Biochemist: The target is an antibiotic biosynthesis monooxygenase from Roseobacteraceae.

Target sequence: MQDTTQNHVMETVLFKLKDGVTTDAFLKAAEASVTYVENCSGFISRRLSGAAGTQWVETIEWASLADAEAASAGLAAAEGIGDFLAAVDETSVAMHHTQVQLSLR

Starting nanobody, numbered sequentially: QVQLQESGGGLVQAGGSLRLSCAASGSTASIFAMGWYRQAPGKQRELVAVIRFSRPDYADSVKGRFTISRDNAKNTVYLQMDSLRPEDTAVYYCNALSWEGGYHEYWGQGTQVTVSS

This is the structural model for those sequences.
Amino acid sequence: MQDTTQNHVMETVLFKLKDGVTTDAFLKAAEASVTYVENCSGFISRRLSGAAGTQWVETIEWASLADAEAASAGLAAAEGIGDFLAAVDETSVAMHHTQVQLSLR
Amino acid sequence: QVQLQESGGGLVQAGGSLRLSCAASGSTASIFAMGWYRQAPGKQRELVAVIRFSRPDYADSVKGRFTISRDNAKNTVYLQMDSLRPEDTAVYYCNALSWEGGYHEYWGQGTQVTVSS
């Protein structure tokens, strides 16, 4: 019996906002990513958490590493992504892809 | 763990053209910028052109003469250099910025471009 999460990958992105960027302004800028990500092949779920002046964390579950990599490759060309990227301190960004090993309800 | 390989440099007469290529390999999915810098003898390395998220940007000294483009499927960036001048003589370096495992900057080994009068 094969676990349906066997190939699932968590994409975890850690980042901080530039000084002066508010939570509301950032979330408005992030709207461009919502439609893009939700329509990517293999998308399962997404959480984005944080607040201005603190560490932000985004987690996305993908059906496979290949799905996560394809979504990352396409994000660079996504419409309207520029305001989102302008809000992020790019040198604070870390991105990880890890295999889901345990999933509980 | 990105490796960059430049090619296409060489000797060319003023007014001529060259096309540089830079292929990225390794963990390339999180590369968000690729571009070209150059360094002439006795000078600091300077930005020539960069593509960030599909948007090209150029140094003023090369606008209208150089064109940067990227083949996303091959993770390769190209620099088309037209109307070359002797002052374009330099070692040209490929650069990439990535977020994989944290923020990383990668450099190629450089390719010499020499423009003779």

Structural biologist: All structures and binding changes here come from a model's assessment of each variant's interface, so they are computed rather than measured.

Biochemist: What does S30Y/A33S/F53G do in the first trial?

Structural biologist: It ranks better and is carried forward. In CDR1, S30 only grazes the target's M95, whereas Y30 lies against E69, S72, M95 and H97 and hydrogen-bonds to H97. Neither residue at binder position 33 makes steady contact, and G53 in CDR2 gives up the phenylalanine's packing against target A76 and L85. The tyrosine, with its broad ring and polar tip, is a plausible source of the gain, but this trial cannot separate the substitutions.

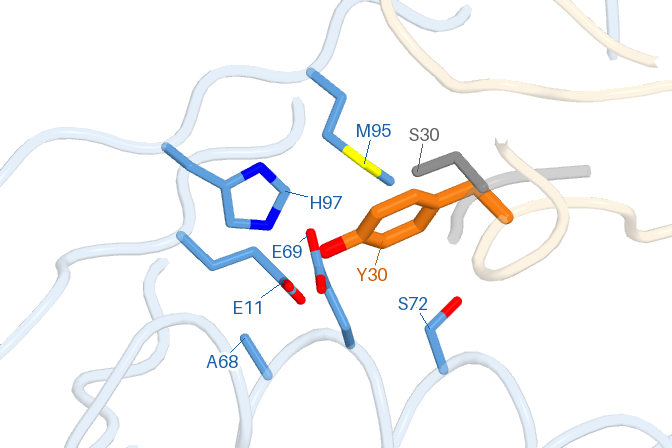
S30Y near target E69, S72, M95 and H97, with the old side chain gray, the new one orange and target residues blue. Only one of the repeated predictions is pictured each time, with dashes for its possible hydrogen bonds; the description keeps to bonds found in a majority of the models.

Biochemist: What happens with Y30V on that design?

Structural biologist: Computed binding goes down. The nanobody adopts another pose, with V30 against the target's A76. Valine probably lacks the reach for the M95 and H97 patch, and its side chain cannot hydrogen-bond. Y30 stays.

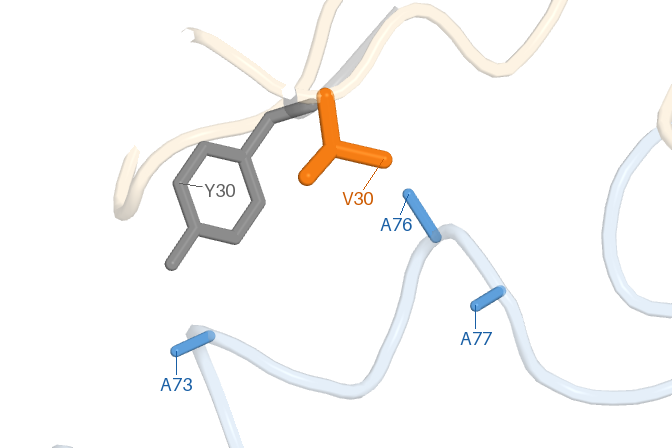
Y30V near target A73, A76 and A77, with the old binder laid onto the new pose.

Biochemist: And E100Y, in CDR3?

Structural biologist: That is predicted to be helpful and becomes the best design so far. The glutamate has no steady partner, but the tyrosine rests against the target's H97, which suggests that a ring makes better use of this surface. Binder Y30 also gains contact with target E11, and binder Y103 a backbone hydrogen bond with V93.

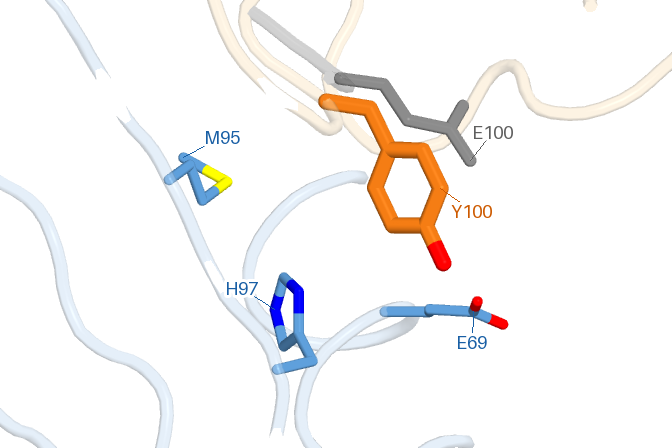
E100Y with target E69, M95 and H97.

Biochemist: How does R52Y fare in CDR2?

Structural biologist: It ranks far worse, so R52 remains. The arginine forms a salt bridge with the target's E90. Tyrosine instead hydrogen-bonds to K18 and touches G82, L85 and A86, while binder Y30 loses its hydrogen bond to E11. The new contacts apparently cannot make up for the lost charge pair and the disturbance to CDR1.

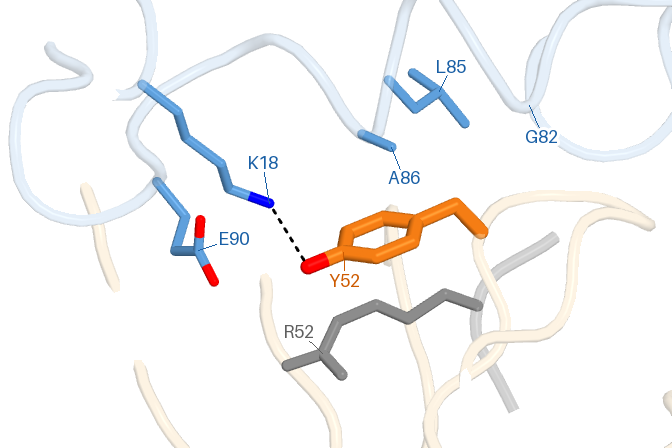
R52Y with target K18, G82, L85, A86 and E90.

Biochemist: What about Y30N/W99Y/Y100H?

Structural biologist: It is expected to be a much weaker binder and is dropped. The pose changes, and N30 only brushes the target's A73 and A76. In CDR3, W99 lies against target L85, V88, E90 and V93, whereas Y99 meets L75 and L85. Binder residue 100 moves from H97 to A73. All these positions leave the target's strand, though the cost cannot be assigned to any one.

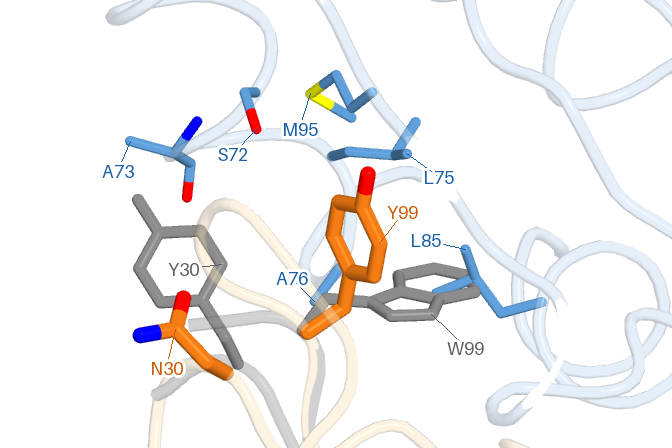
W99Y and Y30N near target S72, A73, L75, A76, L85 and M95, with the old binder laid onto the new pose.

Biochemist: What does G101V do?

Structural biologist: Computed binding falls sharply, and the model cannot place the nanobody reliably. G101 makes only slight contact with the target's M95, so lost contacts don't explain this. The loop may need a backbone shape that glycine allows, or lack room for a branched side chain. Glycine is kept.

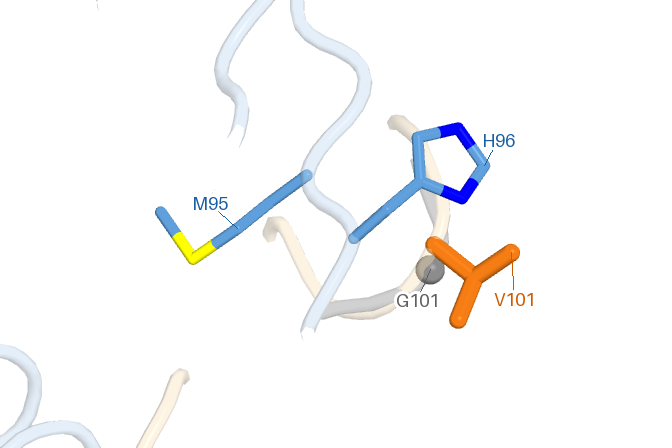
G101V beside target M95 and H96.

Biochemist: And Y30W/R55H/G101A together?

Structural biologist: They rank far worse, again without a dependable pose, and are discarded. The substitutions remove the tyrosine that hydrogen-bonds to target E11, H97 and the A68 backbone, the CDR2 arginine that pairs with target D83, and the glycine beside M95. Any of these could be responsible.

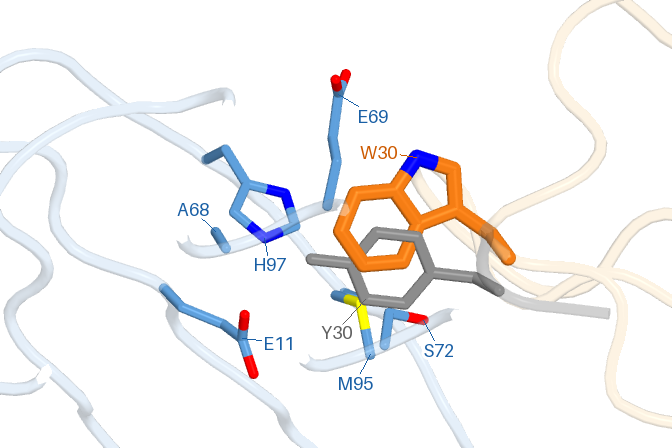
Y30W with target E11, A68, E69, S72, M95 and H97.

Biochemist: What is the effect of Y100F?

Structural biologist: It is predicted to be harmless, ranking about the same. Phenylalanine sits against the target's H97 just as tyrosine does, so in this design the ring seems to matter more than the hydroxyl. The best design so far keeps Y100.

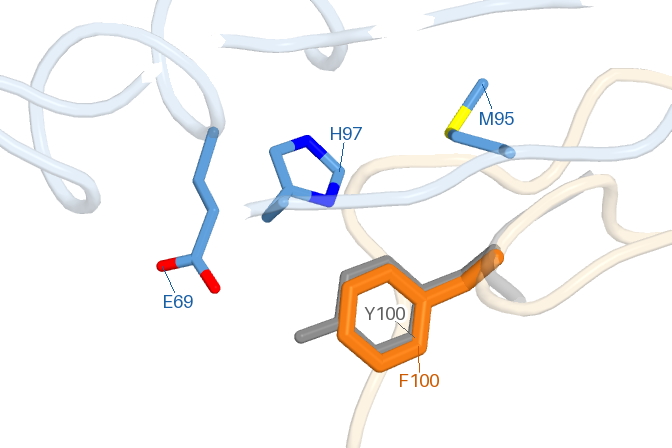
Y100F with target E69, M95 and H97.

Biochemist: How does Y30N do alone?

Structural biologist: It is predicted to weaken binding greatly. Asparagine hydrogen-bonds to the target's S72, through both side chain and backbone, but loses the tyrosine's contacts with E11, E69, M95 and H97. The neighboring binder A29 also loses its hydrogen bonds to that helix. Like valine, asparagine appears too short to span from helix to strand, so Y30 stays.

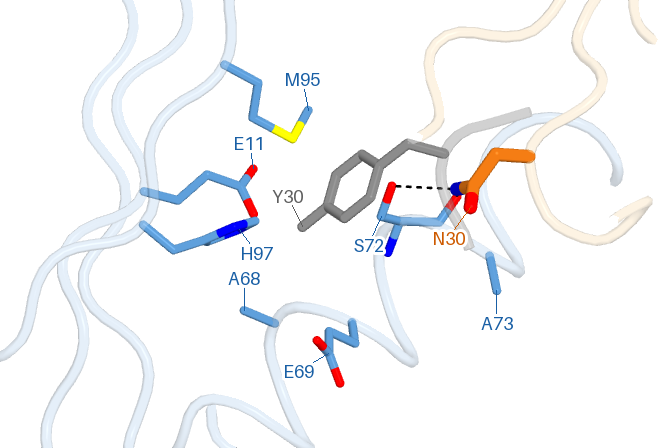
Y30N with target E11, A68, E69, S72, A73, M95 and H97.

Biochemist: Further along CDR3, what about Y103V?

Structural biologist: It ranks far worse and is not kept. Y103 leans on the target's E90 and T91 and shares a backbone hydrogen bond with V93. With valine, no trustworthy pose emerges, so there are no new contacts to explain the result.

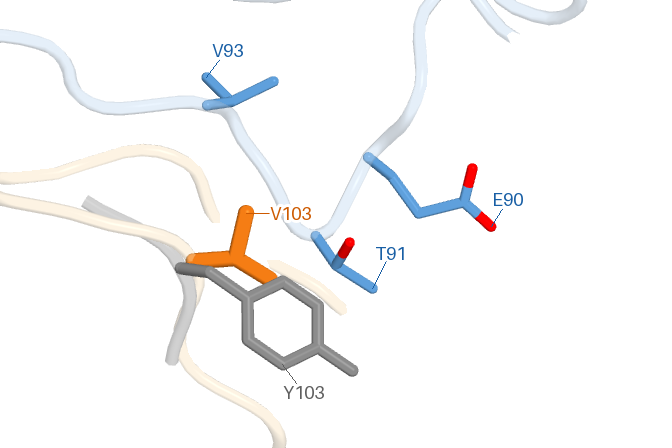
Y103V with target E90, T91 and V93.

Biochemist: And Y103W?

Structural biologist: Computed binding drops steeply, so Y103 remains. Tryptophan touches the target's E90 and hydrogen-bonds to its backbone, but the T91 contact and the V93 hydrogen bond disappear. Binder A29 also loses its bonds to S72 and A73, suggesting that the bulkier ring shifts how the whole nanobody sits.

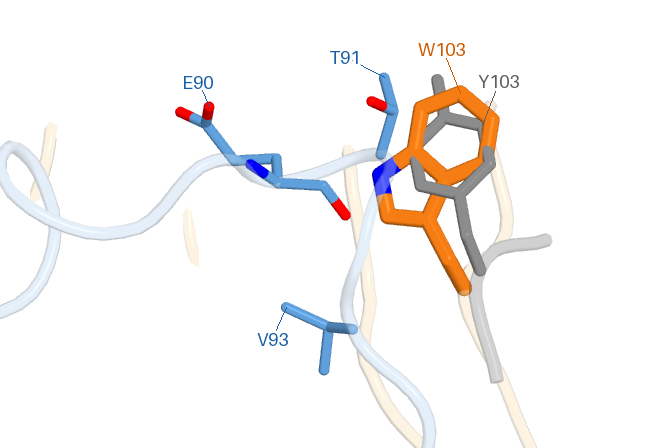
Y103W with target E90, T91 and V93.

Biochemist: What happens with Y103P?

Structural biologist: It is predicted to strengthen binding greatly and becomes the best design so far. Proline nestles against the target's T91 and V93, although it has no backbone NH to donate and the hydrogen bond to V93 is gone. Binder F32 gains contact with target S72 and L75, while Y30 loses its bond to E11. Proline restricts the backbone, so it may hold CDR3 in a shape that seats the other residues better.

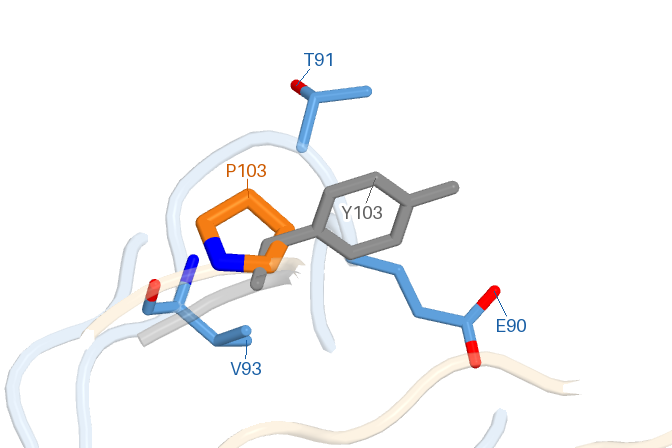
Y103P with target E90, T91 and V93.

Biochemist: With that proline in place, what does W99H do?

Structural biologist: It is predicted to be very harmful. W99 now fills a hydrophobic patch made of the target's V13, L85, V88, V93 and M95, and its backbone hydrogen-bonds to M95. Histidine ends up in a different pose, bonding to S72 and touching L75, A76 and L85. It is probably too small and polar for the patch, and W99 is retained.

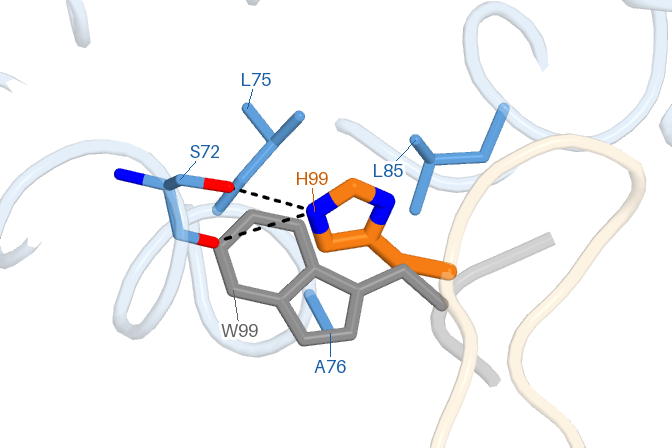
W99H near target S72, L75, A76 and L85, with the old binder laid onto the new pose.

Biochemist: How about Y30F/Y100F/P103D?

Structural biologist: This ranks far worse, has no reliable placement and is set aside. Both tyrosines now hydrogen-bond to the target's H97, Y100 to its backbone, and phenylalanine has no hydroxyl to offer. Aspartate also replaces the proline with a negative charge near target E90. Y100F was neutral earlier, but that was before P103, so none of the substitutions can be cleared or blamed.

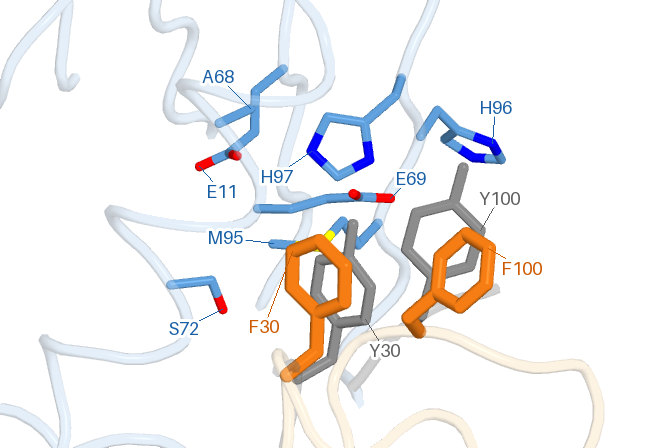
Y30F and Y100F with target E11, A68, E69, S72, M95, H96 and H97.

Biochemist: And G53L/W99M/Y100S?

Structural biologist: It is expected to bind far more weakly and is not carried forward. The model finds no convincing arrangement. Leucine adds bulk where glycine skims the target's A76, I81, G82 and L85. The other substitutions remove the rings covering the hydrophobic patch and target M95, H96 and H97. Losing that coverage is a reasonable explanation, though it is not isolated.

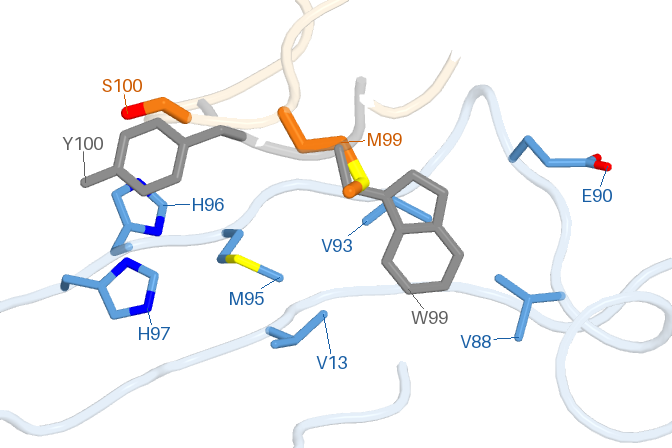
W99M and Y100S with target V13, V88, E90, V93, M95, H96 and H97.

Biochemist: What does P103A do?

Structural biologist: Computed binding goes down, and proline stays. Alanine still touches the target's T91 and restores the backbone hydrogen bond with V93. However, binder S33 loses its hydrogen bond to E90, W99 its backbone bond to M95, and Y100 its contact with M95. That fits the idea that proline organizes the loop, and that small size alone is not enough.

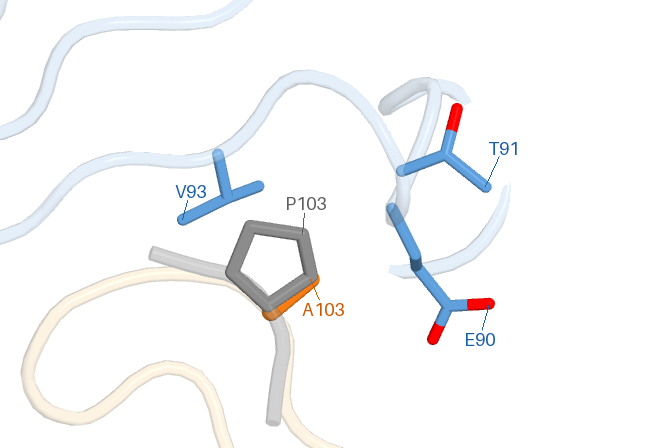
P103A with target E90, T91 and V93.

Biochemist: What about L97R, early in CDR3?

Structural biologist: It ranks far worse and is dropped. L97 rests against the target's E90, but arginine hardly reaches it and forms no salt bridge despite the opposite charge. Binder Y30 loses its hydrogen bond to H97, and F32 loses contact with S72 and L75. The long, charged side chain seems to unsettle the fit.

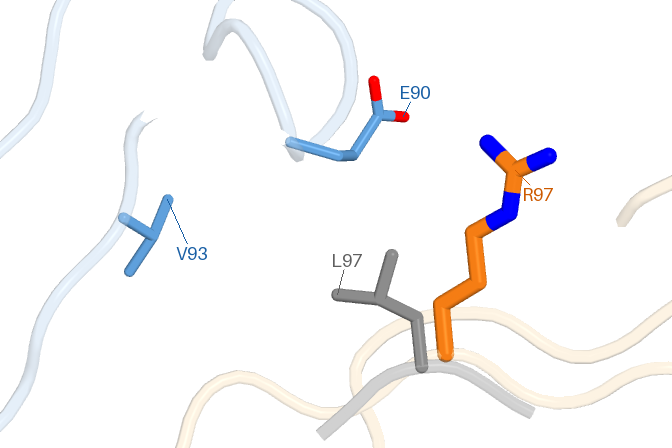
L97R with target E90 and V93.

Biochemist: Which design is best overall?

Structural biologist: The one carrying S30Y/A33S/F53G/E100Y/Y103P. It ranks far better than the start, and its interface is predicted with confidence.

Final sequence: QVQLQESGGGLVQAGGSLRLSCAASGSTAYIFSMGWYRQAPGKQRELVAVIRGSRPDYADSVKGRFTISRDNAKNTVYLQMDSLRPEDTAVYYCNALSWYGGPHEYWGQGTQVTVSS

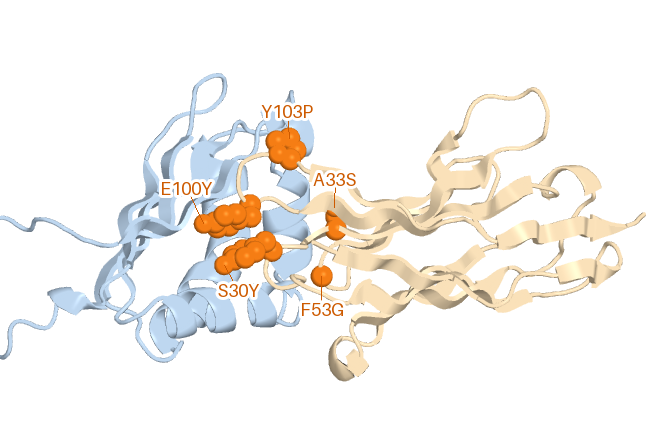
The final complex, with the target pale blue, the binder pale orange and side chains that differ from the start as orange spheres.

Biochemist: So what does this target want from a binder?

Structural biologist: The predictions favor a CDR3 that lies along the target's strand from V93 to H97. That means a large hydrophobic tryptophan at binder position 99 for the patch around V13, L85 and M95, an aromatic ring at 100 against H97, glycine at 101 with its backbone bonded to M95, and proline at 103 beside T91 and V93. In CDR1, they favor tyrosine at 30, reaching from target S72 to H97. The target's E90 is met by binder R52, L97 and S33, and D83 by binder R55, although S33 and R55 are never varied alone.

The predictions argue against short side chains at binder position 30, histidine at 99, valine at 101, and valine or tryptophan at 103. They also disfavor giving up the R52 salt bridge, or putting arginine at 97 simply because an acidic target residue is nearby.